Mutational analysis of a minibinder against bacterial ribonuclease VapC

Target, ribonuclease VapC: MTLFLLDTNAVSDLLRRPAGPVAERVRLVGEDNICMSIVVSAELEYGAGKKADRTLERRIEEIRRRIPVMAFEQPADLHYGIIRARLEAKGRQIGANDLFIAAHALALGATLVTDNIREFSRVPDLPIENWLRH

Starting binder: SESPRSRRLSRRIYLGYLRRIAVEYAKRSGGRGRASAERVIRMAERALRGENVDPEDLRRNAQRLRRYFEELDPRLAREMEIMIRLLP

Here is the predicted structure of the unmutated complex.
Amino acid sequence: MTLFLLDTNAVSDLLRRPAGPVAERVRLVGEDNICMSIVVSAELEYGAGKKADRTLERRIEEIRRRIPVMAFEQPADLHYGIIRARLEAKGRQIGANDLFIAAHALALGATLVTDNIREFSRVPDLPIENWLRH
Amino acid sequence: SESPRSRRLSRRIYLGYLRRIAVEYAKRSGGRGRASAERVIRMAERALRGENVDPEDLRRNAQRLRRYFEELDPRLAREMEIMIRLLP
């Protein structure tokens, strides 16, 4: 069974639209095959904290009970180093948090779920799906 | 905090990673090296199905496989070594 790592925009869609396109895909692939990075969880906390939105905070707590937050552990650090070095050698960059998320997906053997296809497609050998488009 | 569900997911991730490394070794090998890699693949697949596989036996077989391929692909051998240390 394929493991799926949801990026921040995918988790945000679940928060906003419980019957939306991401929720539908989660149902089809099964909740046992879904996770998120600790980096994504951190971005959600920043977003809620920046808005001082207590309702959003509560919804984030609820979603973390359904979707495991994966710690960034070895060998994700190895993948981070390899990806960063390769991208810099080609004169390409992706965002700092996106680089951590990509490395995490590779270490987990997960398919990354994102609508930011352009940025993440620069990472070699990273399986990507977009659940926010048809 | 590590729930039973989170522990099961982590174990599946580590076993899956080990299996993928062994598959890469099998692709690049013949003879004894390929047979060694296929043994690790079968053990990991059995464990992923929920069958009882002795973790120490798996670790020993993974170490044997790693030694076969250390010169062939030092990067994959290093990944194997990391995963062996992380097995419960």

Every structure and binding outcome reported here comes from computation, not from experimental measurement.

(1) Y17Q replaces a tyrosine on binder helix 1 that rests against target P75 and A107 and hydrogen-bonds to target H79. The binder bearing Y17Q is predicted to engage the target more tightly than its parent, the starting design, and becomes the new parent. Q17 hydrogen-bonds to the backbone of target L106 and A107 and contacts A107 and L108, while binder E79 gains packing against target P75 and a hydrogen bond to H79. The slimmer amide probably suits this stretch of backbone and leaves the histidine free for the glutamate.

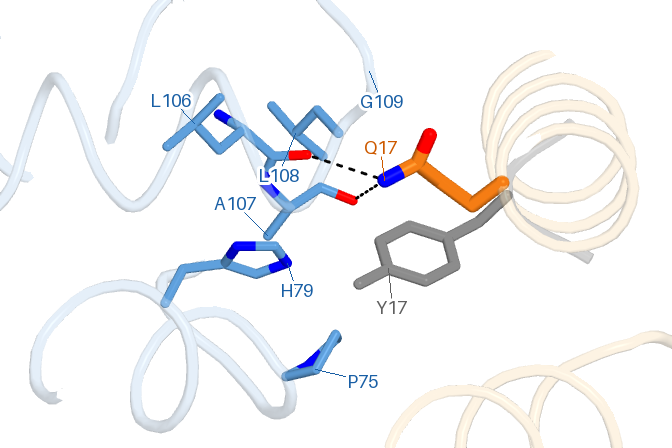
Y17Q near target P75, H79 and L106 to G109, with the old side chain in gray, the new one in orange and target residues in blue. Dashes in these pictures mark polar contacts in a single prediction; the text goes by what most predictions agree on, which may be fewer bonds.

(2) Q63E introduces a negative charge on binder helix 3, where the glutamine has no lasting contact with the target. Binding holds roughly steady, per the model, and the parent is retained. E63 also stays clear of the target, which probably explains the tolerance. Elsewhere, binder R78 comes to rest against target L78 without evident benefit.

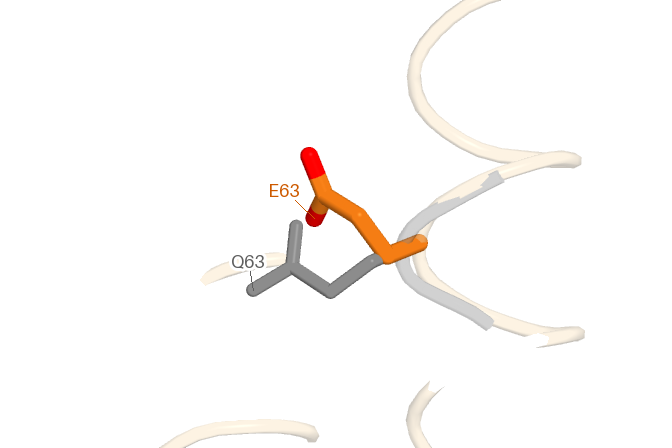
Q63E, with no target residue near enough to be drawn.

(3) E79R reverses the charge of the glutamate on binder helix 4 that lies against target P75 and H79 and hydrogen-bonds to the histidine. For this variant, we expect binding to be much weaker than the parent's, and it is set aside. The binder can no longer be placed on the target with confidence. Arginine is longer and its side chain donates hydrogen bonds, so it probably cannot replace an acceptor beside target H79.

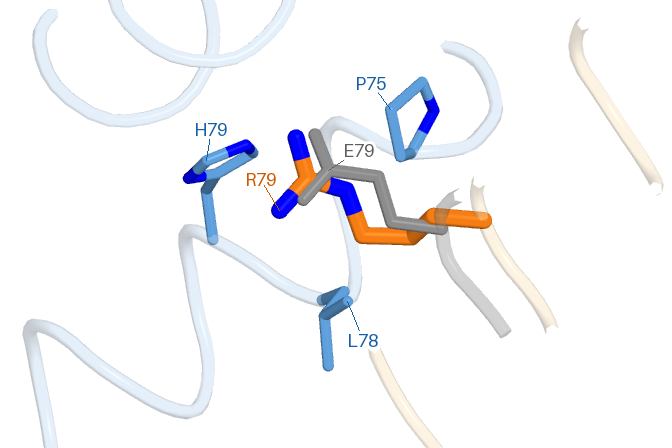
E79R beside target P75, L78 and H79.

(4) E79I puts a branched hydrocarbon in place of the same binder glutamate, the partner of target H79. Predicted affinity decreases sharply relative to the parent, which stays in place. No reliable bound structure emerges. Since an uncharged replacement also fares badly, loss of the glutamate and its hydrogen bond is a likelier common cause than positive charge alone.

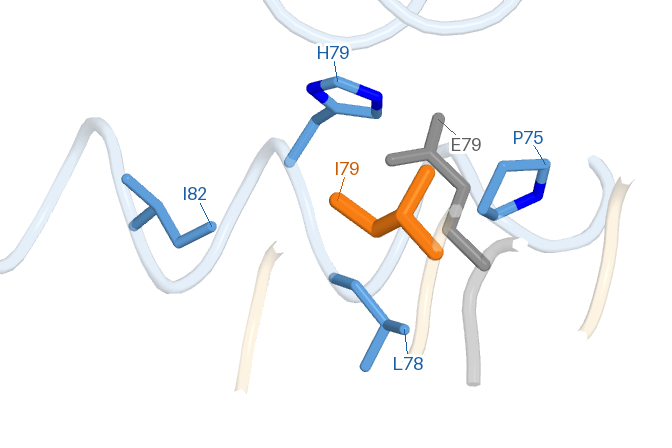
E79I with target P75, L78, H79 and I82.

(5) R64E+E79I pairs that isoleucine substitution with a charge reversal on binder helix 3, where R64 has no persistent target contact. The binder bearing both is predicted to engage the target far less tightly than the parent does, and neither is kept. Its position on the target is again uncertain. E79I is sufficient to explain the result, and R64E offers no apparent rescue.

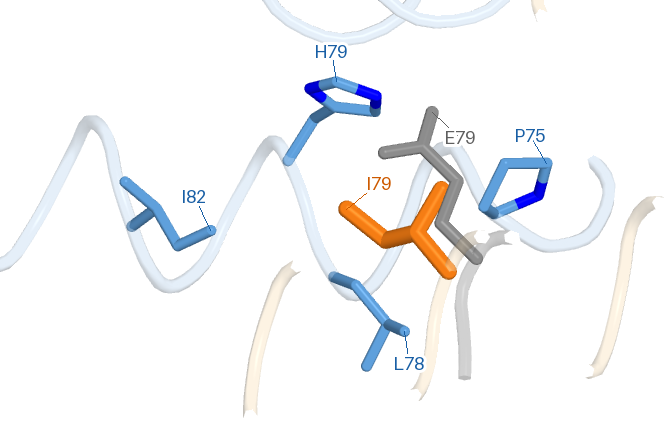
The E79I site of R64E+E79I, with target P75, L78, H79 and I82.

(6) S6M+M83Y changes a serine on binder helix 1 with no stable target contact and a methionine on helix 4 that leans on target P75. Modelled binding rises substantially, and this variant becomes the parent. M6 reaches target M70, while Y83 keeps the P75 contact and adds a hydrogen bond to the backbone of target A107. Both the added nonpolar packing and the tyrosine hydroxyl plausibly help, but this comparison cannot divide the credit.

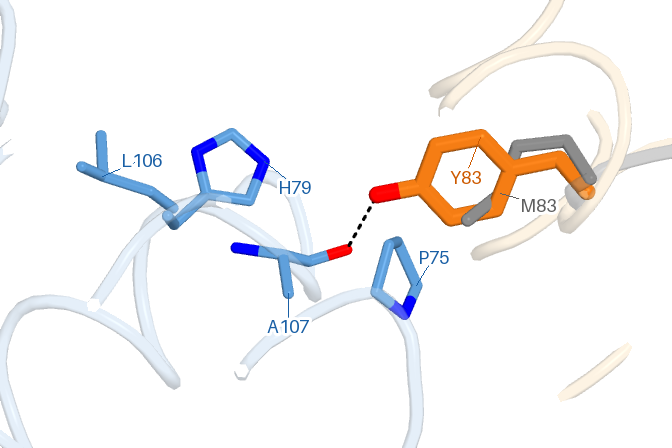
M83Y with target P75, H79, L106 and A107.

(7) R12P+Y83M alters binder helices 1 and 4. In the parent, R12 hydrogen-bonds to target N33 and to the backbone of target M1, T2 and D32, while Y83 contacts target P75 and bonds to the A107 backbone. We expect much weaker binding than the parent's, and the pair is dropped. The prediction gives no trustworthy arrangement of the complex. Proline cannot reproduce the arginine's bonds and tends to disrupt helices, and methionine lacks the tyrosine hydroxyl, so either mutation could contribute.

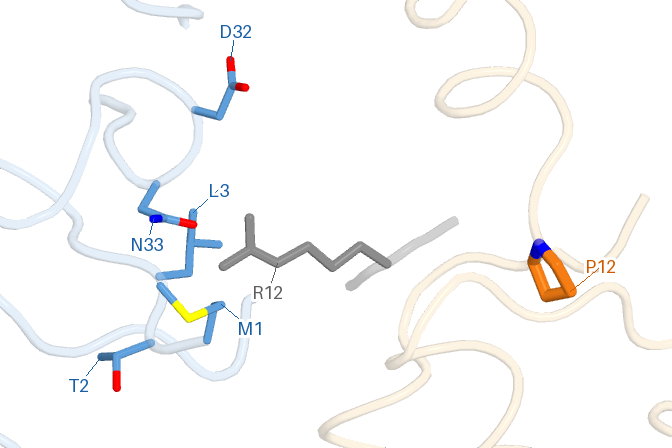
R12P, with the variant laid onto the parent's pose, near target M1, T2, L3, D32 and N33.

(8) Q17F+I82L replaces binder Q17, which bonds to the backbone of target L106 and A107 and touches L108, and binder I82, which sits on helix 4 against target Q74 and P75. Computed affinity falls far below that of the parent, which is retained. No dependable binding geometry is found. Phenylalanine cannot make the amide's hydrogen bonds, consistent with the earlier preference for glutamine over tyrosine, although the leucine's different shape may also matter.

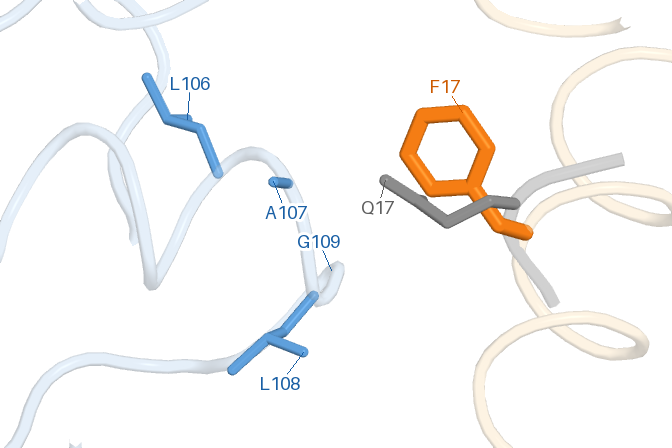
Q17F beside target L106, A107, L108 and G109.

(9) F69I exchanges an aromatic residue on binder helix 3, without sustained target contact, for a smaller aliphatic one. The binder bearing F69I is predicted to engage the target about as tightly as the parent does, and the mutation is not adopted. I69 likewise stays off the interface, suggesting that either hydrophobic side chain serves here.

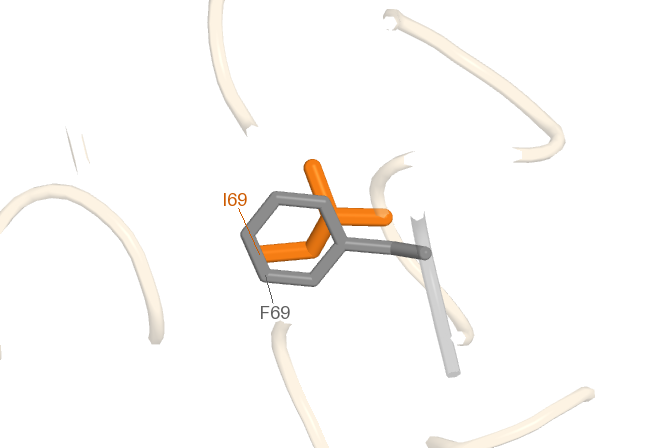
F69I, with no target residue within drawing distance.

(10) S10K+L86K places lysines on binder helices 1 and 4, where S10 has no regular target partner and L86 only grazes target Q74. Binding rises, per the model, and both mutations pass into the new parent. Each lysine forms a salt bridge with target E73, and binder R5 gains a hydrogen bond to the backbone of target E31. Complementing the acidic side chain from both helices probably accounts for the gain, though neither lysine is tested alone.

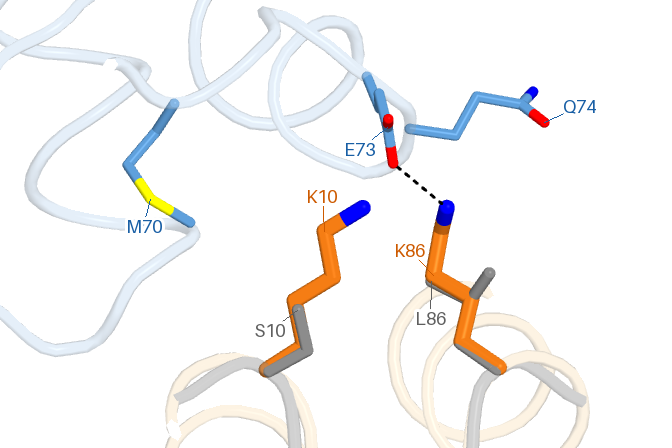
S10K and L86K with target M70, E73 and Q74.

(11) R78Q removes the charge from a residue on binder helix 4 that lies against target L78. For this variant, expected binding is on par with the parent's, so the parent stands. Q78 preserves the contact, which suggests that the leucine needs only the nonpolar stem common to arginine and glutamine.

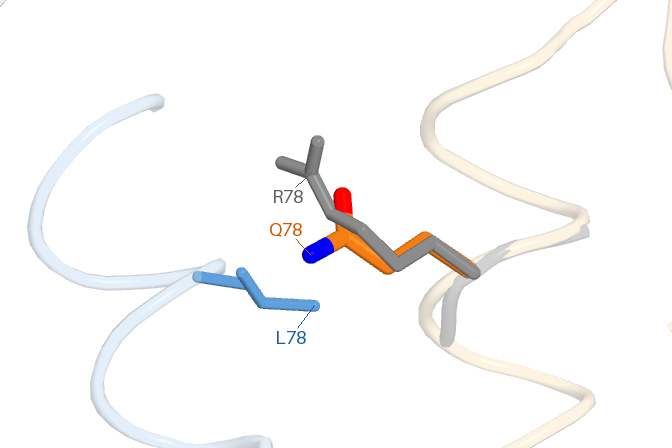
R78Q next to target L78.

(12) M6E substitutes an acid for the binder methionine that packs against target M70. Predicted affinity decreases relative to the parent, and M6 is kept. E6 makes no consistent target contact, as was true of the original serine. This supports a contribution from M6 itself, probably because a long nonpolar side chain matches the target methionine better than a small polar or charged one.

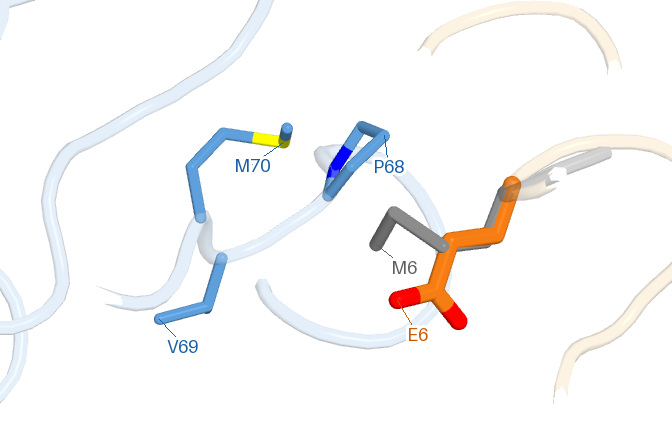
M6E near target P68, V69 and M70.

(13) L9V+R12L changes neighbouring turns of binder helix 1. L9 nestles among target L3, P68 and M70, while R12 lies against target M1 and hydrogen-bonds to N33 and the backbone of M1 and D32. The binder bearing both mutations is predicted to engage the target much less tightly than the parent does, and is not carried forward. V9 retains target L3 and M70 but loses P68, and L12 keeps only the packing against M1. Shorter reach at one site and lost hydrogen bonds at the other are both plausible causes.

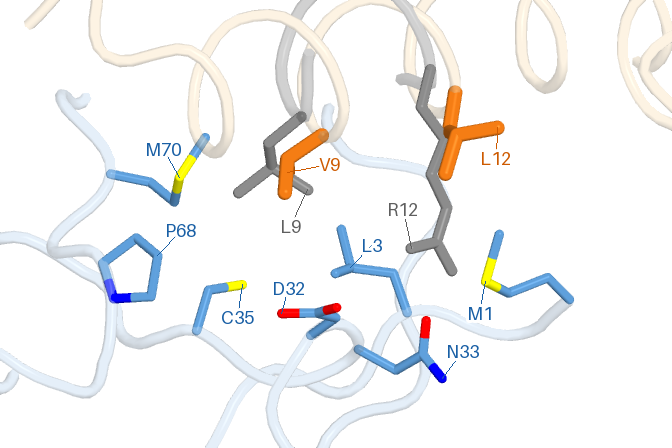
L9V+R12L with target M1, L3, D32, N33, P68 and M70.

(14) Y25F+P88N modifies binder helix 1 and the C-terminal loop, at residues that have no enduring contact with the target. Modelled binding holds about steady, and the parent is unchanged. Neither F25 nor N88 acquires a target partner, so both positions appear to lie outside the binding surface.

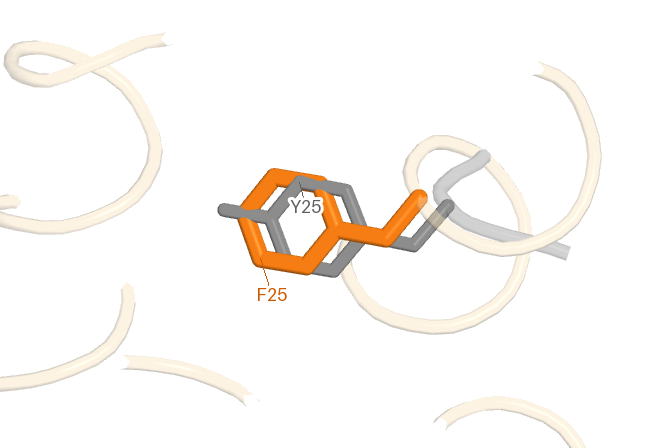
Y25F, with no target residue close enough to show.

(15) E79Y installs an aromatic ring where the binder glutamate touches target P75 and hydrogen-bonds to H79. We expect binding to be weaker than the parent's, and E79 stays. Y79 packs against target P75, L78 and H79 without the hydrogen bond, and binder R75 now sits near the similarly charged target R86. The ring's packing may partly offset the missing bond, which would explain a milder loss than with arginine or isoleucine.

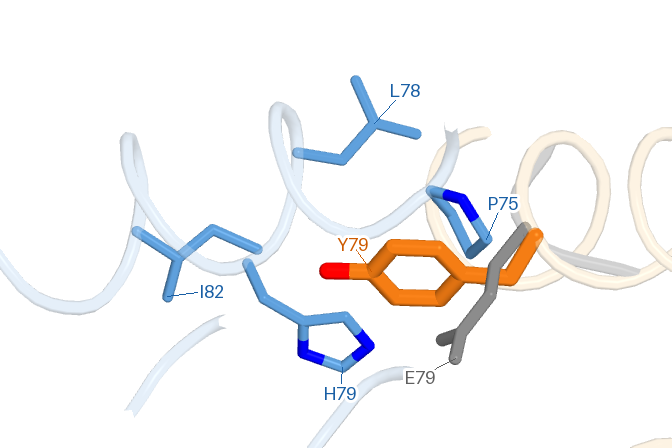
E79Y among target P75, L78, H79 and I82.

(16) I13Y+K86S enlarges the residue on binder helix 1 that contacts target L3 and L108, and removes the helix 4 lysine paired with target E73. Computed affinity decreases greatly relative to the parent, and the variant is discarded. Its bound orientation cannot be assigned reliably. Tyrosine may be too bulky for the space by the target leucines, and serine cannot form the salt bridge, but the two effects are not separated.

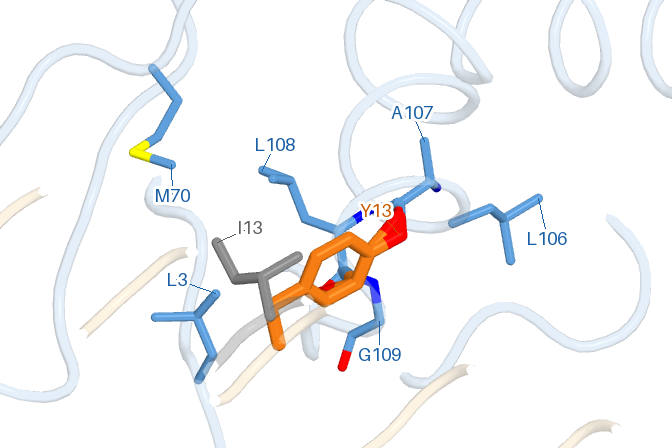
I13Y with target L3, M70 and L106 to G109.

(17) Y14E places an acid on binder helix 1, where the tyrosine only brushes target E73. The binder bearing Y14E is predicted to engage the target about as tightly as the parent does, and the mutation is not retained. E14 has no settled target contact, while binder K86 gains a hydrogen bond to the backbone of target Q74. The new carboxylate is presumably far enough from target E73 to avoid much repulsion.

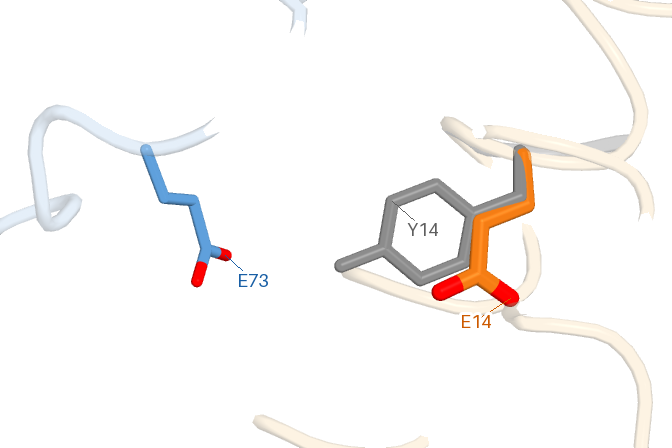
Y14E and target E73.

(18) E79S+Y83I replaces two residues on binder helix 4 that both contact target P75, with E79 hydrogen-bonded to target H79 and Y83 to the backbone of target A107. Binding drops steeply, per the model, and the parent is kept. S79 only skims target P75 and L78, and I83 holds no stable contact. Binder Q17 also loses its bond to target L106 and its packing against L108, and binder I82 parts from target P75. These wider losses suggest that the original pair helps seat both helices on the target.

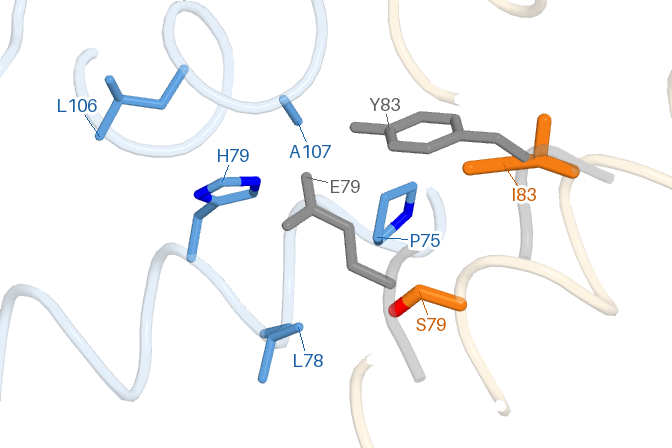
E79S+Y83I with target P75, L78, H79, L106 and A107.

The best design overall is variant 10, which carries S6M+S10K+Y17Q+M83Y+L86K. It is predicted to bind far more strongly than the starting binder, and its interface is modelled with confidence.

Final binder: SESPRMRRLKRRIYLGQLRRIAVEYAKRSGGRGRASAERVIRMAERALRGENVDPEDLRRNAQRLRRYFEELDPRLAREMEIYIRKLP

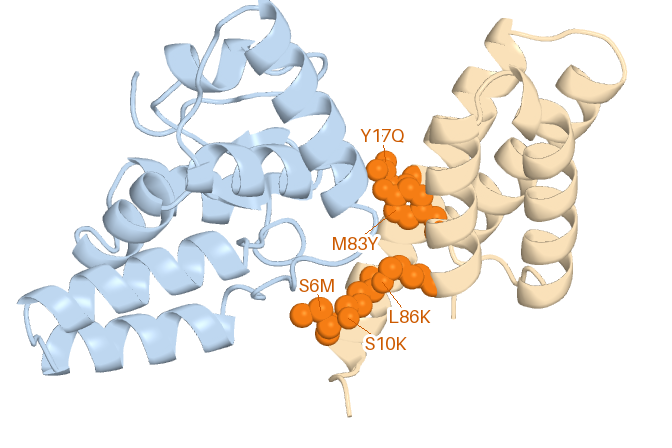
The whole final complex, with the target in pale blue, the binder in pale orange and the side chains that differ from the start as orange spheres.

Against this target, the predictions favor an interface carried by binder helices 1 and 4. Helix 1 needs nonpolar side chains of suitable reach, as M6, L9 and I13 provide, to cover the patch formed by target L3, P68, M70 and L108. Around that patch, the favored residues hydrogen-bond to the target's backbone: binder R5 to target E31 and R66, binder R12 to target M1 and D32, and binder Q17 to target L106 and A107.

On helix 4, the clearest preference is for glutamate at binder position 79, facing target H79, since every replacement tested lowers predicted binding. The predictions also favor binder I82 and Y83 against target P75, with the tyrosine bonded to the target A107 backbone, and lysines at binder positions 10 and 86 beside target E73. The preferences at binder positions 9, 10, 12, 13, 82, 83 and 86 rest on paired mutations and are individually less certain.

The changes to avoid in the binder are replacing E79, putting an acid at position 6 or an aromatic ring at 17, and probably shortening L9, enlarging I13 or stripping the hydrogen-bonding groups from R12 and Y83. The substitutions tested at binder positions 14, 25, 63, 69, 78 and 88 leave predicted binding about where it was.